Interviewer: The target is a bacterial cold shock domain-containing protein: MASTNGTVKRLVSDKGFGFVAAADGNEYFFHQSSCAVPFDQLREGDSVTFETGQGPKGPRAENVRKSGS

The starting antibody Fv, numbered sequentially along each chain, is: VH: QVQLQESGPGLVKPSETLSLTCTVSGGSINVIVIIWGWIRQPPGKGLEWIGSIFNDGILLYNPSLKSRVTISVDTSKNQFSLKMNSMTAADTAVYYCARDDYTEDSLSPKGDLDYDEYWGQGTLVTVSS VL: QSALTQPPSVSGAPGQRVAISCTGSSANIGNGNYFHWYQQLPRTAPKLLIYGNSNRASGVPDRFSGSQSGTSASLVITGLQPEDEADYFCQSYKLSAETYVFGTGTKVTVL

Predicted starting complex, target first:
């Protein structure tokens, strides 16, 4: 499964969800249940990698994790 | 403008299943995240969260109730539902439905989300033989 | 597991300051937890006052403020008004458990 790079654009931490902006020009929704790292370790602006998926309201990110480097 | 209304039986016999529906009217076309929820309040007591569902299908349940609760949504009818099995007198409560709407604030430089929360009036469910 | 602990009641005269505490067990409260506050007037549905620890909901006067420190949260009402007489509930969202827990509730009486 191909990984995609992106940046955490928005976090709604009191409801456990957020969005990542990817280099492909898309914005991907994610819920904390799709994070490979604890959600409370994420900050807006963090570099992440994830797999793309499709949700009822459009693109979603799965297996969200901080980028190495 | 969003209005929520609970509907269902006001009286349930012990051991039977409660079935409630929340009908949503009104709303904004720019809502990008919706969370539907059920909360209850025994008469004269505090609030208890039952569970919530996101518009992408993520389900969260109160662990103490999870074994007997099912929440579902029918977006084509603007309705969401609660089923709770094995009712007892301890389940007598006012049951509320609620909806959280997140909309994109196009005027924000960061693209922040605006948040609104709506509650139904509540419906009393009495468990009695 | 259990509800968040609040004092059963607090009271104050008009114009005074009251504070309502909200405390969870260490197992239920930790890093990344967020607190919400609700006002419930008699025989009505709860109404959101504060979300995400300190953000006022739309239309909530600035005399209501919320804060969080460690495993506790506080709602402060300054300039207490007669219409503030109501029940107040905290609610936490625990990120690691993906659960919401309400507090036991506090009745505010305006003397």
């Amino acid at each position: 499964m191909a990984s995609t790079n992106g940046t955490v654009k928005r976090l709604v931490s009191d409801k456990g969800f957020g969005f990542v902006a990817a280099a492909d020009g898309n914005e991907y929704f994610f819920h904390q249940s799709s994070c490979a790292v604890p959600f409370d370790q994420l900050r807006e602006g963090d570099s992440v990698t994830f797999e793309t998926g499709q949700g009822p309201k459009g693109p979603r990110a799965e297996n969200v994790r901080k980028s190495g480097s | 403008q969003v209005q929520l209304q609970e509907s269902g039986p006001g009286l349930v016999k012990p051991s039977e299943t409660l079935s409630l529906t929340c009908t949503v009217s009104g709303g904004s076309i720019n809502v990008i995240v919706i969370i539907w929820g059920w909360i209850r309040q025994p008469p004269g007591k505090g609030l208890e969260w039952i569970g919530s569902i996101f518009n992408d299908g993520i389900l969260l349940y109160n662990p103490s109730l999870k074994s007997r609760v099912t929440i579902s949504v029918d977006t084509s009818k603007n309705q969401f539902s609660l089923k709770m099995n094995s009712m007892t007198a301890a389940d007598t409560a006012v049951y509320y439905c609620a909806r959280d709407d997140y909309t994109e604030d196009s005027l924000s430089p960061k693209g922040d989300l605006d948040y609104d929360e709506y509650w139904g009036q509540g419906t009393l469910v009495t468990v009695s033989s | 597991q259990s509800a968040l602990t609040q004092p059963p009641s607090v009271s104050g005269a008009p114009g005074q300051r009251v504070a309502i505490s909200c405390t969870g067990s260490s197992a239920n409260i930790g890093n990344g937890n967020y607190f919400h506050w609700y006002q419930q007037l008699p025989r009505t549905a709860p109404k959101l006052l504060i979300y995400g620890n300190s953000n006022r909901a739309s239309g909530v006067p600035d005399r209501f403020s919320g804060s969080q420190s460690g495993t506790s949260a506080s709602l402060v009402i300054t300039g207490l008004q007669p219409e503030d007489e109501a029940d107040y509930f905290c609610q936490s969202y625990k990120l690691s458990a993906e659960t919401y827990v309400f507090g036991t509730g506090t009745k505010v009486t305006v003397l």

Designer: Every structure and outcome here is a computed prediction, not an experimental measurement.

Interviewer: Heavy Ile35, in CDR-H1, rests against the target's Lys15. Would you keep heavy Ile35Lys or drop it?

Designer: Drop it; predicted binding suffers badly. No reliable bound structure emerges, so there are no new contacts to read. A positive charge beside the target's own lysine is probably repelled.

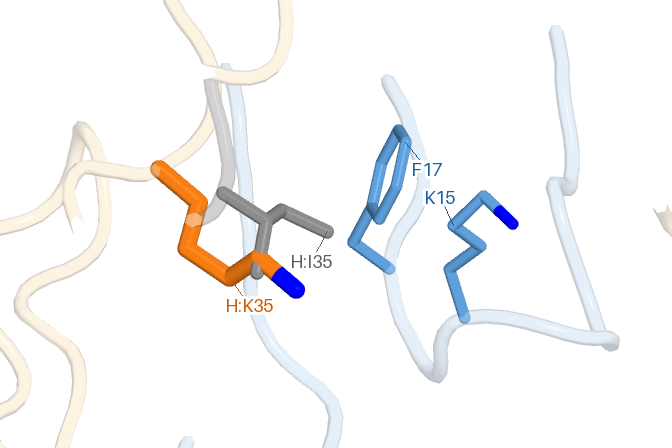
Heavy Ile35Lys is shown near target Lys15 and Phe17, with the old side chain gray, the new one orange and target residues blue. In every panel, a dashed line is a polar contact in that particular model; a bond that most other predictions lack is treated as absent in the text.

Interviewer: Heavy Ile35Phe puts a ring at that same contact with target Lys15. Good idea or bad idea?

Designer: Bad idea; computed binding drops steeply, and again the complex cannot be placed with confidence. Being hydrophobic is evidently not enough. The ring may disturb the fit without offering the lysine a hydrogen bond in return.

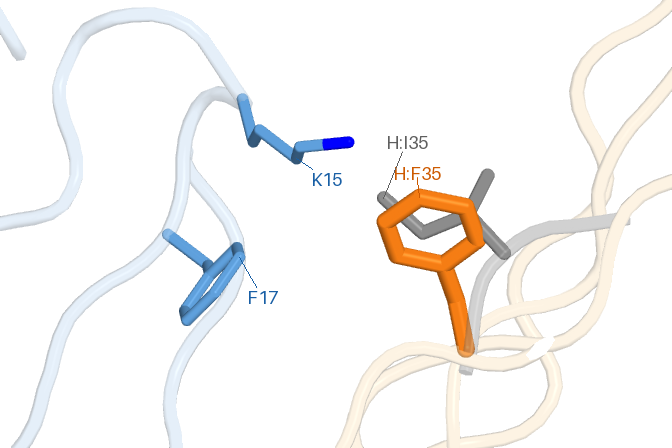
Heavy Ile35Phe is shown with target Lys15 and Phe17.

Interviewer: In CDR-H3, heavy Leu113 lies against target Arg10. Tell me whether Leu113Trp gains or loses affinity.

Designer: It loses predicted affinity, so leucine stays. Tryptophan keeps Arg10 and also reaches the target's Val12 and Phe19. Those extra contacts don't explain the loss, though fitting in so large a ring may strain the loop.

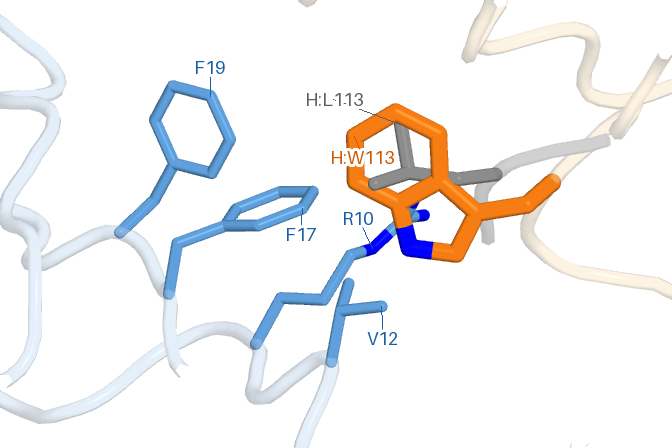
Heavy Leu113Trp is shown with target Arg10, Val12, Phe17 and Phe19.

Interviewer: Heavy Tyr102, in the same loop, touches target Val12, Lys15 and Phe17. Does Tyr102Phe weaken binding?

Designer: Yes, it is predicted to, so the starting design stands. Phenylalanine touches the same residues, and heavy Phe54 even picks up target Phe29. The missing hydroxyl seems to matter, but the contacts don't show why.

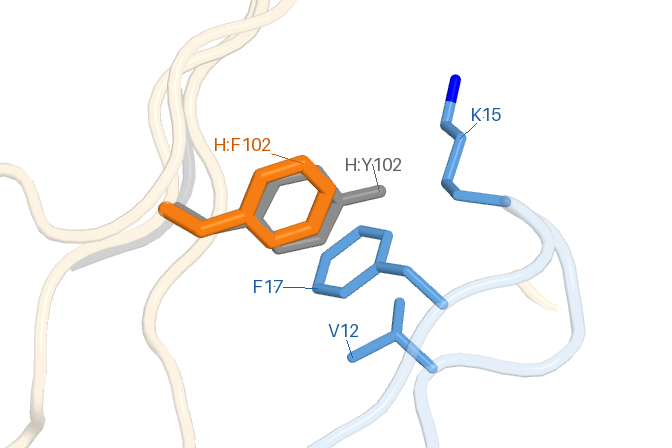
Heavy Tyr102Phe is shown with target Val12, Lys15 and Phe17.

Interviewer: Heavy Glu117, also in CDR-H3, only grazes target Lys15. Would Glu117Gln tighten or loosen the grip?

Designer: Tighten it, the prediction says, making this the best design so far. Glutamine still only grazes Lys15, and the changes lie elsewhere. Light Gly52 gains a backbone hydrogen bond to target Asp14. Heavy Glu104 settles against target Arg10, though near the like-charged target Glu27, and heavy Tyr102 loses Lys15. Removing the charge may help indirectly, by letting the loops resettle.

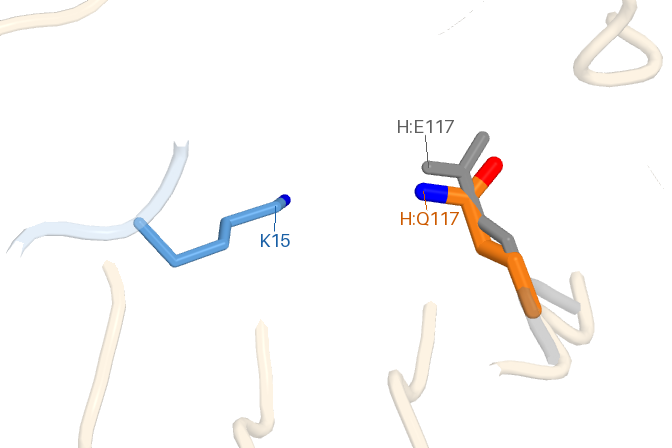
Heavy Glu117Gln is shown with target Lys15.

Interviewer: That heavy Glu104, in CDR-H3, both leans on target Arg10 and forms a salt bridge with it. Which direction does binding move with Glu104Asp?

Designer: Nowhere much; predicted binding stays flat, and glutamate remains. The shorter aspartate keeps the salt bridge, gives up the packing and avoids target Glu27, while light Tyr93 loses target Gly16. Perhaps the charge pairing is what counts, or the small changes cancel.

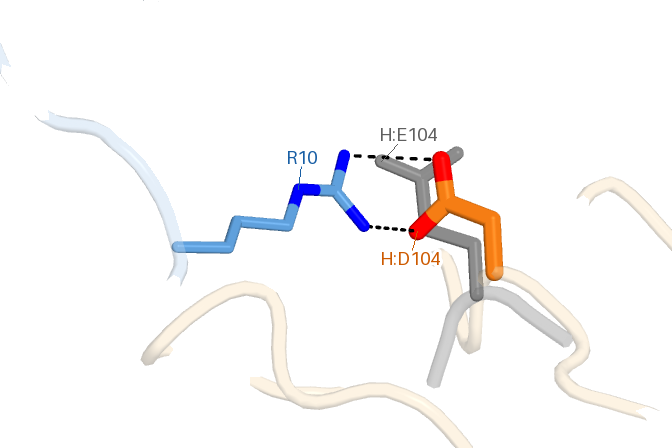
Heavy Glu104Asp is shown with target Arg10.

Interviewer: In CDR-H2, heavy Asp56 touches target Phe29 and forms a salt bridge with target Arg60. Would you keep Asp56Glu or drop it?

Designer: Keep it; modelled binding improves, and it joins heavy Glu117Gln. Glutamate still touches Phe29, but now lies along target Lys57 and pairs with its charge, while holding Arg60 through a backbone hydrogen bond. Heavy Ile58 gains Phe29, and heavy Tyr102 regains target Lys15. The extra carbon probably lets the acid reach a better-placed partner.

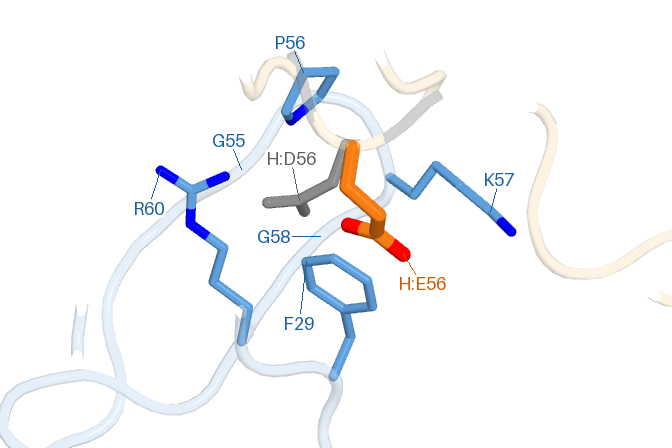
Heavy Asp56Glu is shown with target Phe29, Pro56, Lys57 and Arg60.

Interviewer: Light Tyr34, in CDR-L1, sits against Ser13 and Asp14 in a target loop. Is Tyr34Lys a good idea or a bad one?

Designer: Neither, really. Predicted binding holds steady, so tyrosine stays. Lysine touches Asp14 but not Ser13. Light His36 gains a hydrogen bond to Asp14 as light Gly52 loses its own. A positive charge near that acid may make up for the lost ring.

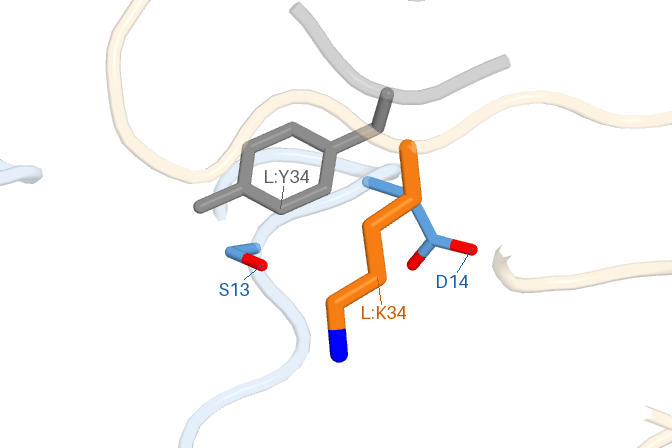
Light Tyr34Lys is shown with target Ser13 and Asp14.

Interviewer: Heavy Asn55, in CDR-H2, touches target Lys57, while heavy Tyr102 covers target Val12, Lys15 and Phe17. Tell me whether Asn55Asp/Tyr102Leu gains or loses affinity.

Designer: It loses computed affinity, and neither replacement is kept. Aspartate adds a salt bridge to Lys57. Leucine holds Val12 and Phe17 but misses Lys15, which heavy Tyr115 now presses against. Losing the tyrosine may outweigh the new bridge, though this round cannot separate their effects.

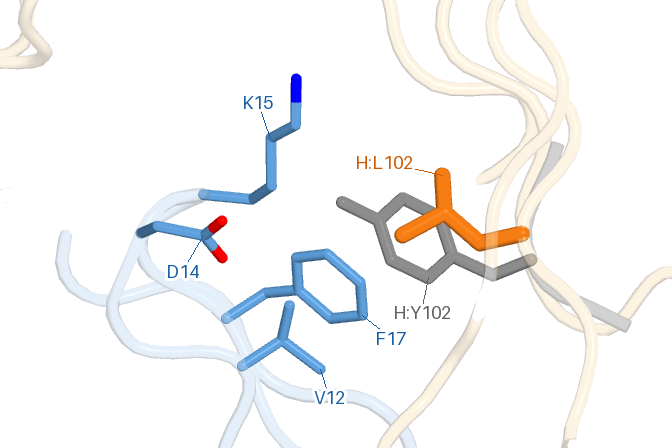
Heavy Tyr102Leu is shown with target Val12, Asp14, Lys15 and Phe17.

Interviewer: Back to light Tyr34, against target Ser13 and Asp14. Does Tyr34Asn weaken binding?

Designer: Yes, in the prediction it does, so it is set aside. Like lysine, asparagine keeps Asp14 and loses Ser13. Being short and neutral, it probably lacks the reach and charge that could compensate.

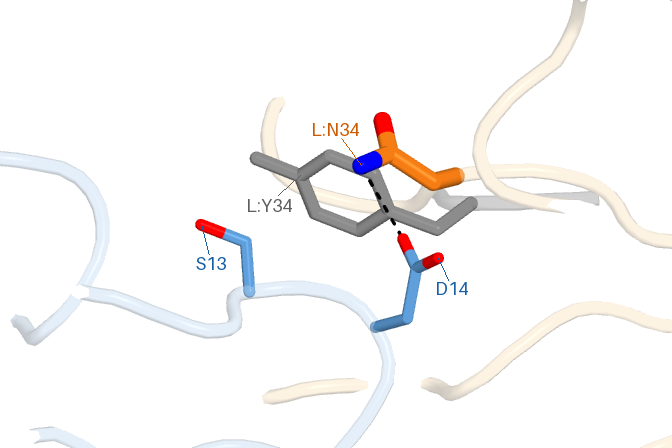
Light Tyr34Asn is shown with target Ser13 and Asp14.

Interviewer: Heavy Ile32, in CDR-H1, touches target Phe19 and makes a backbone hydrogen bond to target Lys57. Light Glu98, in CDR-L3, touches target Gln32. Would heavy Ile32Leu/light Glu98Met tighten or loosen the grip?

Designer: It is expected to tighten it, and both replacements enter the best design so far. Leucine keeps isoleucine's contacts, while methionine holds Gln32 and adds target Ser33. A flexible, uncharged chain may lie better there, or leucine may fit Phe19 better. Neither can take the credit alone.

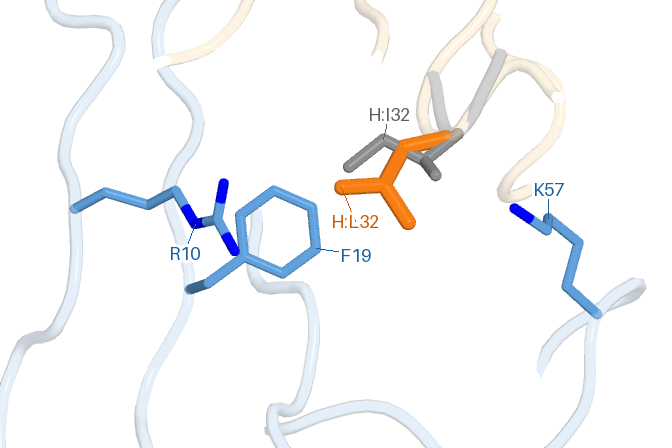
Heavy Ile32Leu is shown with target Arg10, Phe19 and Lys57.

Interviewer: Heavy Leu32 now holds target Phe19 and Lys57, and heavy Tyr102 still covers target Val12, Lys15 and Phe17. Which direction does binding move with Leu32Val/Tyr102Arg?

Designer: Sharply downward in the prediction, so both are dropped. There is no trustworthy bound arrangement to inspect. Arginine would bring a positive charge close to Lys15, a plausible cause, but the shorter valine may contribute too.

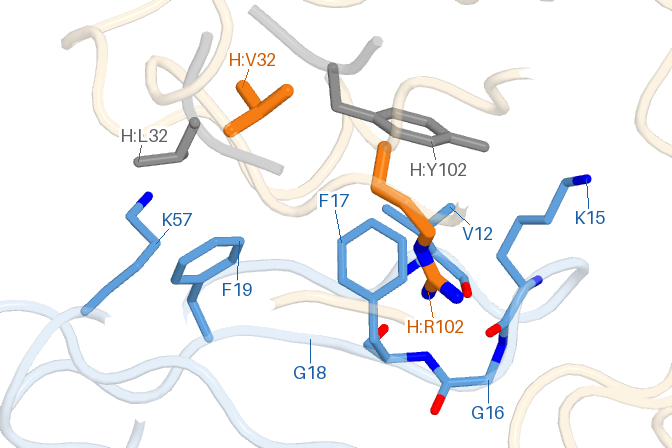
Heavy Leu32Val/Tyr102Arg is laid onto the earlier design's pose, with target Val12, Lys15, Phe17, Phe19 and Lys57.

Interviewer: Light His36, in CDR-L1, rests on target Asp14. Would you keep His36Gln or drop it?

Designer: Drop it; predicted binding suffers greatly. Glutamine hardly reaches Asp14. The rigid histidine ring probably supports that aspartate in a way a flexible amide cannot, although the visible change is small for so large a loss.

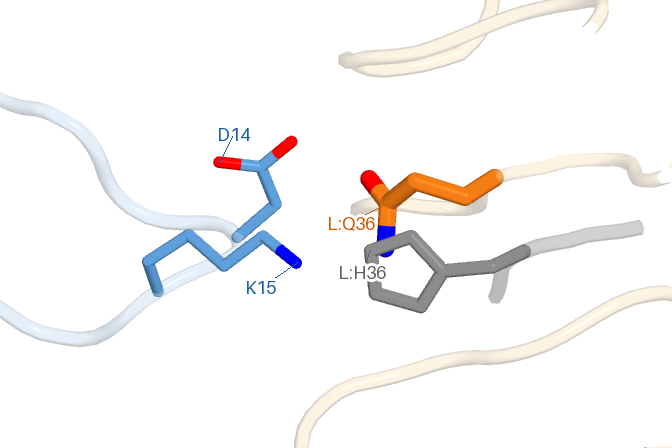
Light His36Gln is shown with target Asp14 and Lys15.

Interviewer: Light Tyr100, in CDR-L3, lies against target Lys15. Tyr100Phe: good idea or bad idea?

Designer: Neither; computed binding is about the same, and tyrosine remains. Phenylalanine preserves the contact, which suggests that the ring does the work here. Compare heavy Tyr102, where the same replacement carries a cost.

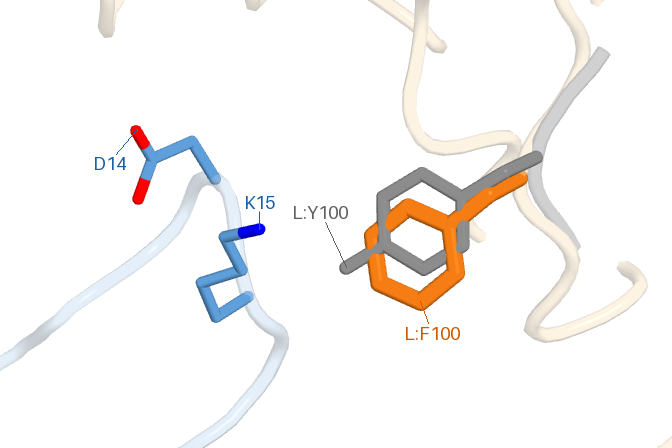
Light Tyr100Phe is shown with target Asp14 and Lys15.

Interviewer: Light Leu95, also in CDR-L3, touches the target's helical Phe39 and Asp40 and makes a backbone hydrogen bond to its Gln32. Light Tyr100 still meets target Lys15. Tell me whether Leu95Tyr/Tyr100Phe gains or loses affinity.

Designer: Neither; predicted affinity is essentially unchanged, and the pair isn't adopted. Both positions keep their contacts, and the new tyrosine also touches target Ser13 and hydrogen-bonds to its backbone. Since Tyr100Phe alone is neutral, Leu95Tyr appears tolerated but brings no net benefit.

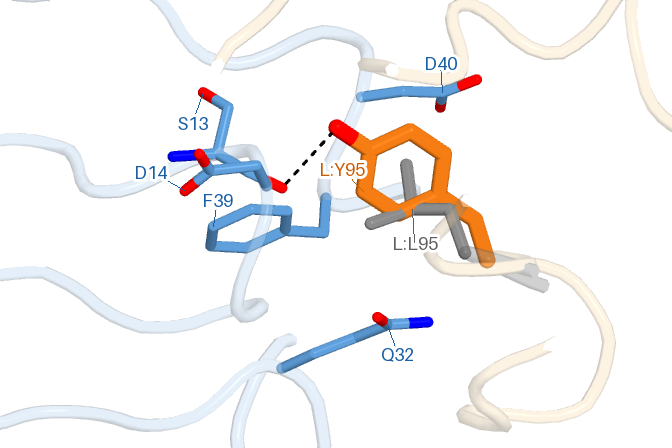
Light Leu95Tyr is shown with target Ser13, Gln32, Phe39 and Asp40.

Interviewer: Heavy Ile58, in CDR-H2, sits on target Phe29 and His31, while heavy Tyr115, in CDR-H3, just brushes target Lys15. Does Ile58Gly/Tyr115Asn weaken binding?

Designer: Yes, severely, according to the prediction, so both are discarded. Glycine only skims target His31 and Arg60, and asparagine makes no lasting contact. Heavy Leu32 loses target Phe19 and light Tyr93 loses Lys15, although heavy Glu56 bridges to target Lys57 and heavy Leu113 reaches target Phe17. Uncovering the target's aromatic rings is a likely cost, but either replacement could also unsettle its loop.

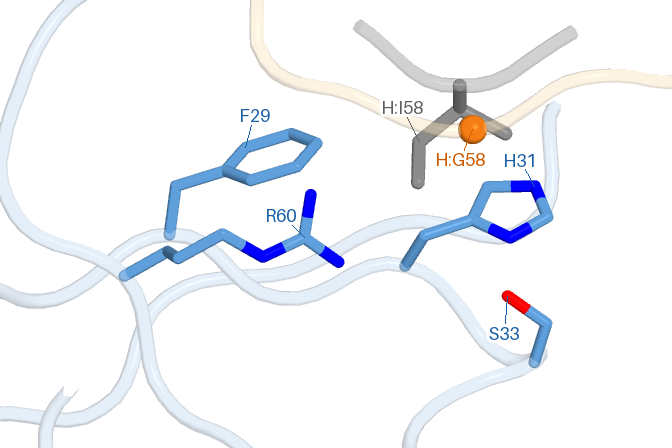
Heavy Ile58Gly is shown with target Phe29, His31, Ser33 and Arg60.

Interviewer: Return to heavy Ile35, against target Lys15. Would Ile35Tyr tighten or loosen the grip?

Designer: Loosen it, as modelled, so isoleucine stays. Tyrosine still touches Lys15, and heavy Tyr115 gains a hydrogen bond to that lysine. A ring can therefore fit, though probably less comfortably than isoleucine. The setback is milder than with phenylalanine, perhaps because of the hydroxyl, but the surrounding design also differs now.

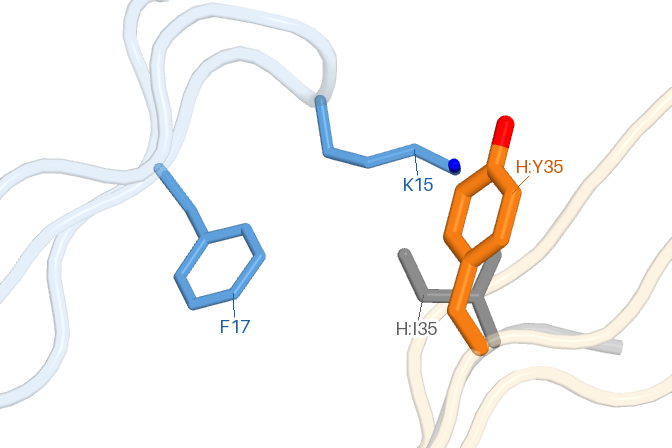
Heavy Ile35Tyr is shown with target Lys15 and Phe17.

Interviewer: Light Leu95 still rests on target Phe39 and Asp40, with its backbone hydrogen bond to target Gln32. Which direction does binding move with Leu95Lys?

Designer: Downward, by prediction, so leucine is retained. Lysine keeps Gln32 and Asp40, even forming a salt bridge with the latter, but loses Phe39. Leucine and tyrosine both cover that ring, which suggests the hydrophobic contact is worth more than the charge pair.

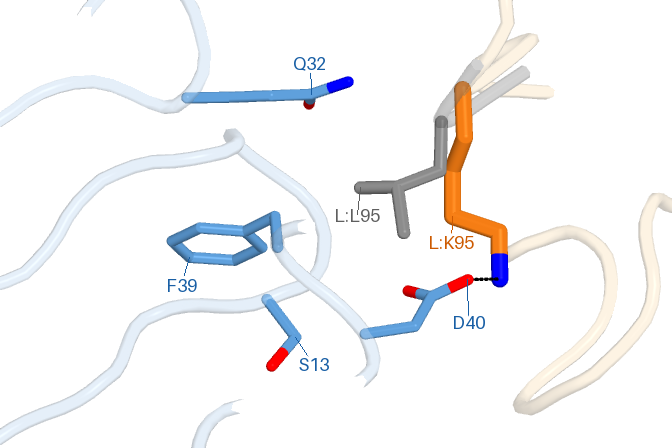
Light Leu95Lys is shown with target Ser13, Gln32, Phe39 and Asp40.

Interviewer: Which design is best overall?

Designer: The one carrying heavy Ile32Leu/Asp56Glu/Glu117Gln and light Glu98Met. It is predicted to bind far better than the start, with a confidently modelled interface.

Its sequence is: VH: QVQLQESGPGLVKPSETLSLTCTVSGGSINVLVIIWGWIRQPPGKGLEWIGSIFNEGILLYNPSLKSRVTISVDTSKNQFSLKMNSMTAADTAVYYCARDDYTEDSLSPKGDLDYDQYWGQGTLVTVSS VL: QSALTQPPSVSGAPGQRVAISCTGSSANIGNGNYFHWYQQLPRTAPKLLIYGNSNRASGVPDRFSGSQSGTSASLVITGLQPEDEADYFCQSYKLSAMTYVFGTGTKVTVL

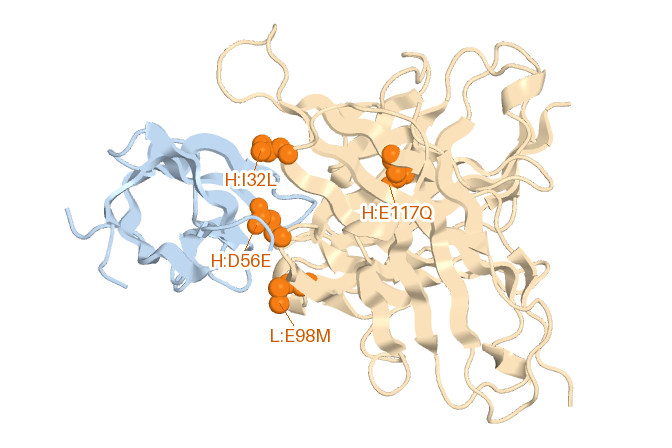
The whole final complex is shown with the target pale blue, the binder pale orange and the side chains that differ from the start as orange spheres.

Interviewer: What does this target want from a binder?

Designer: The predictions favor hydrophobic cover for the target's aromatic strand residues Phe17, Phe19, Phe29 and His31, supplied by heavy Leu32, Val33, Phe54, Ile58 and Tyr102. Beside that patch they favor acids, with glutamate or aspartate at heavy 104 for target Arg10 and the longer glutamate at heavy 56 for target Lys57 and Arg60.

The target loop bearing Asp14 and Lys15 looks especially demanding. Around Lys15, the favored design has heavy Asp100 as a charge partner, compact isoleucine at heavy 35, tyrosine with its hydroxyl at heavy 102, and aromatic rings at light 93 and 100. Neutral glutamine is preferred to glutamate at heavy 117. Asp14 is best served by histidine at light 36 and tyrosine or lysine at light 34. Farther along, leucine or tyrosine at light 95 covers target Phe39, and light Met98 meets target Gln32 and Ser33, though its benefit is seen only together with heavy Leu32.

The predictions argue against positive charge beside target Lys15, bulky rings at heavy 35 or 113, amides at light 34 or 36, and giving up cover on the target's aromatic rings, even for a salt bridge. They favor side chains that fit their site over those that merely add contacts.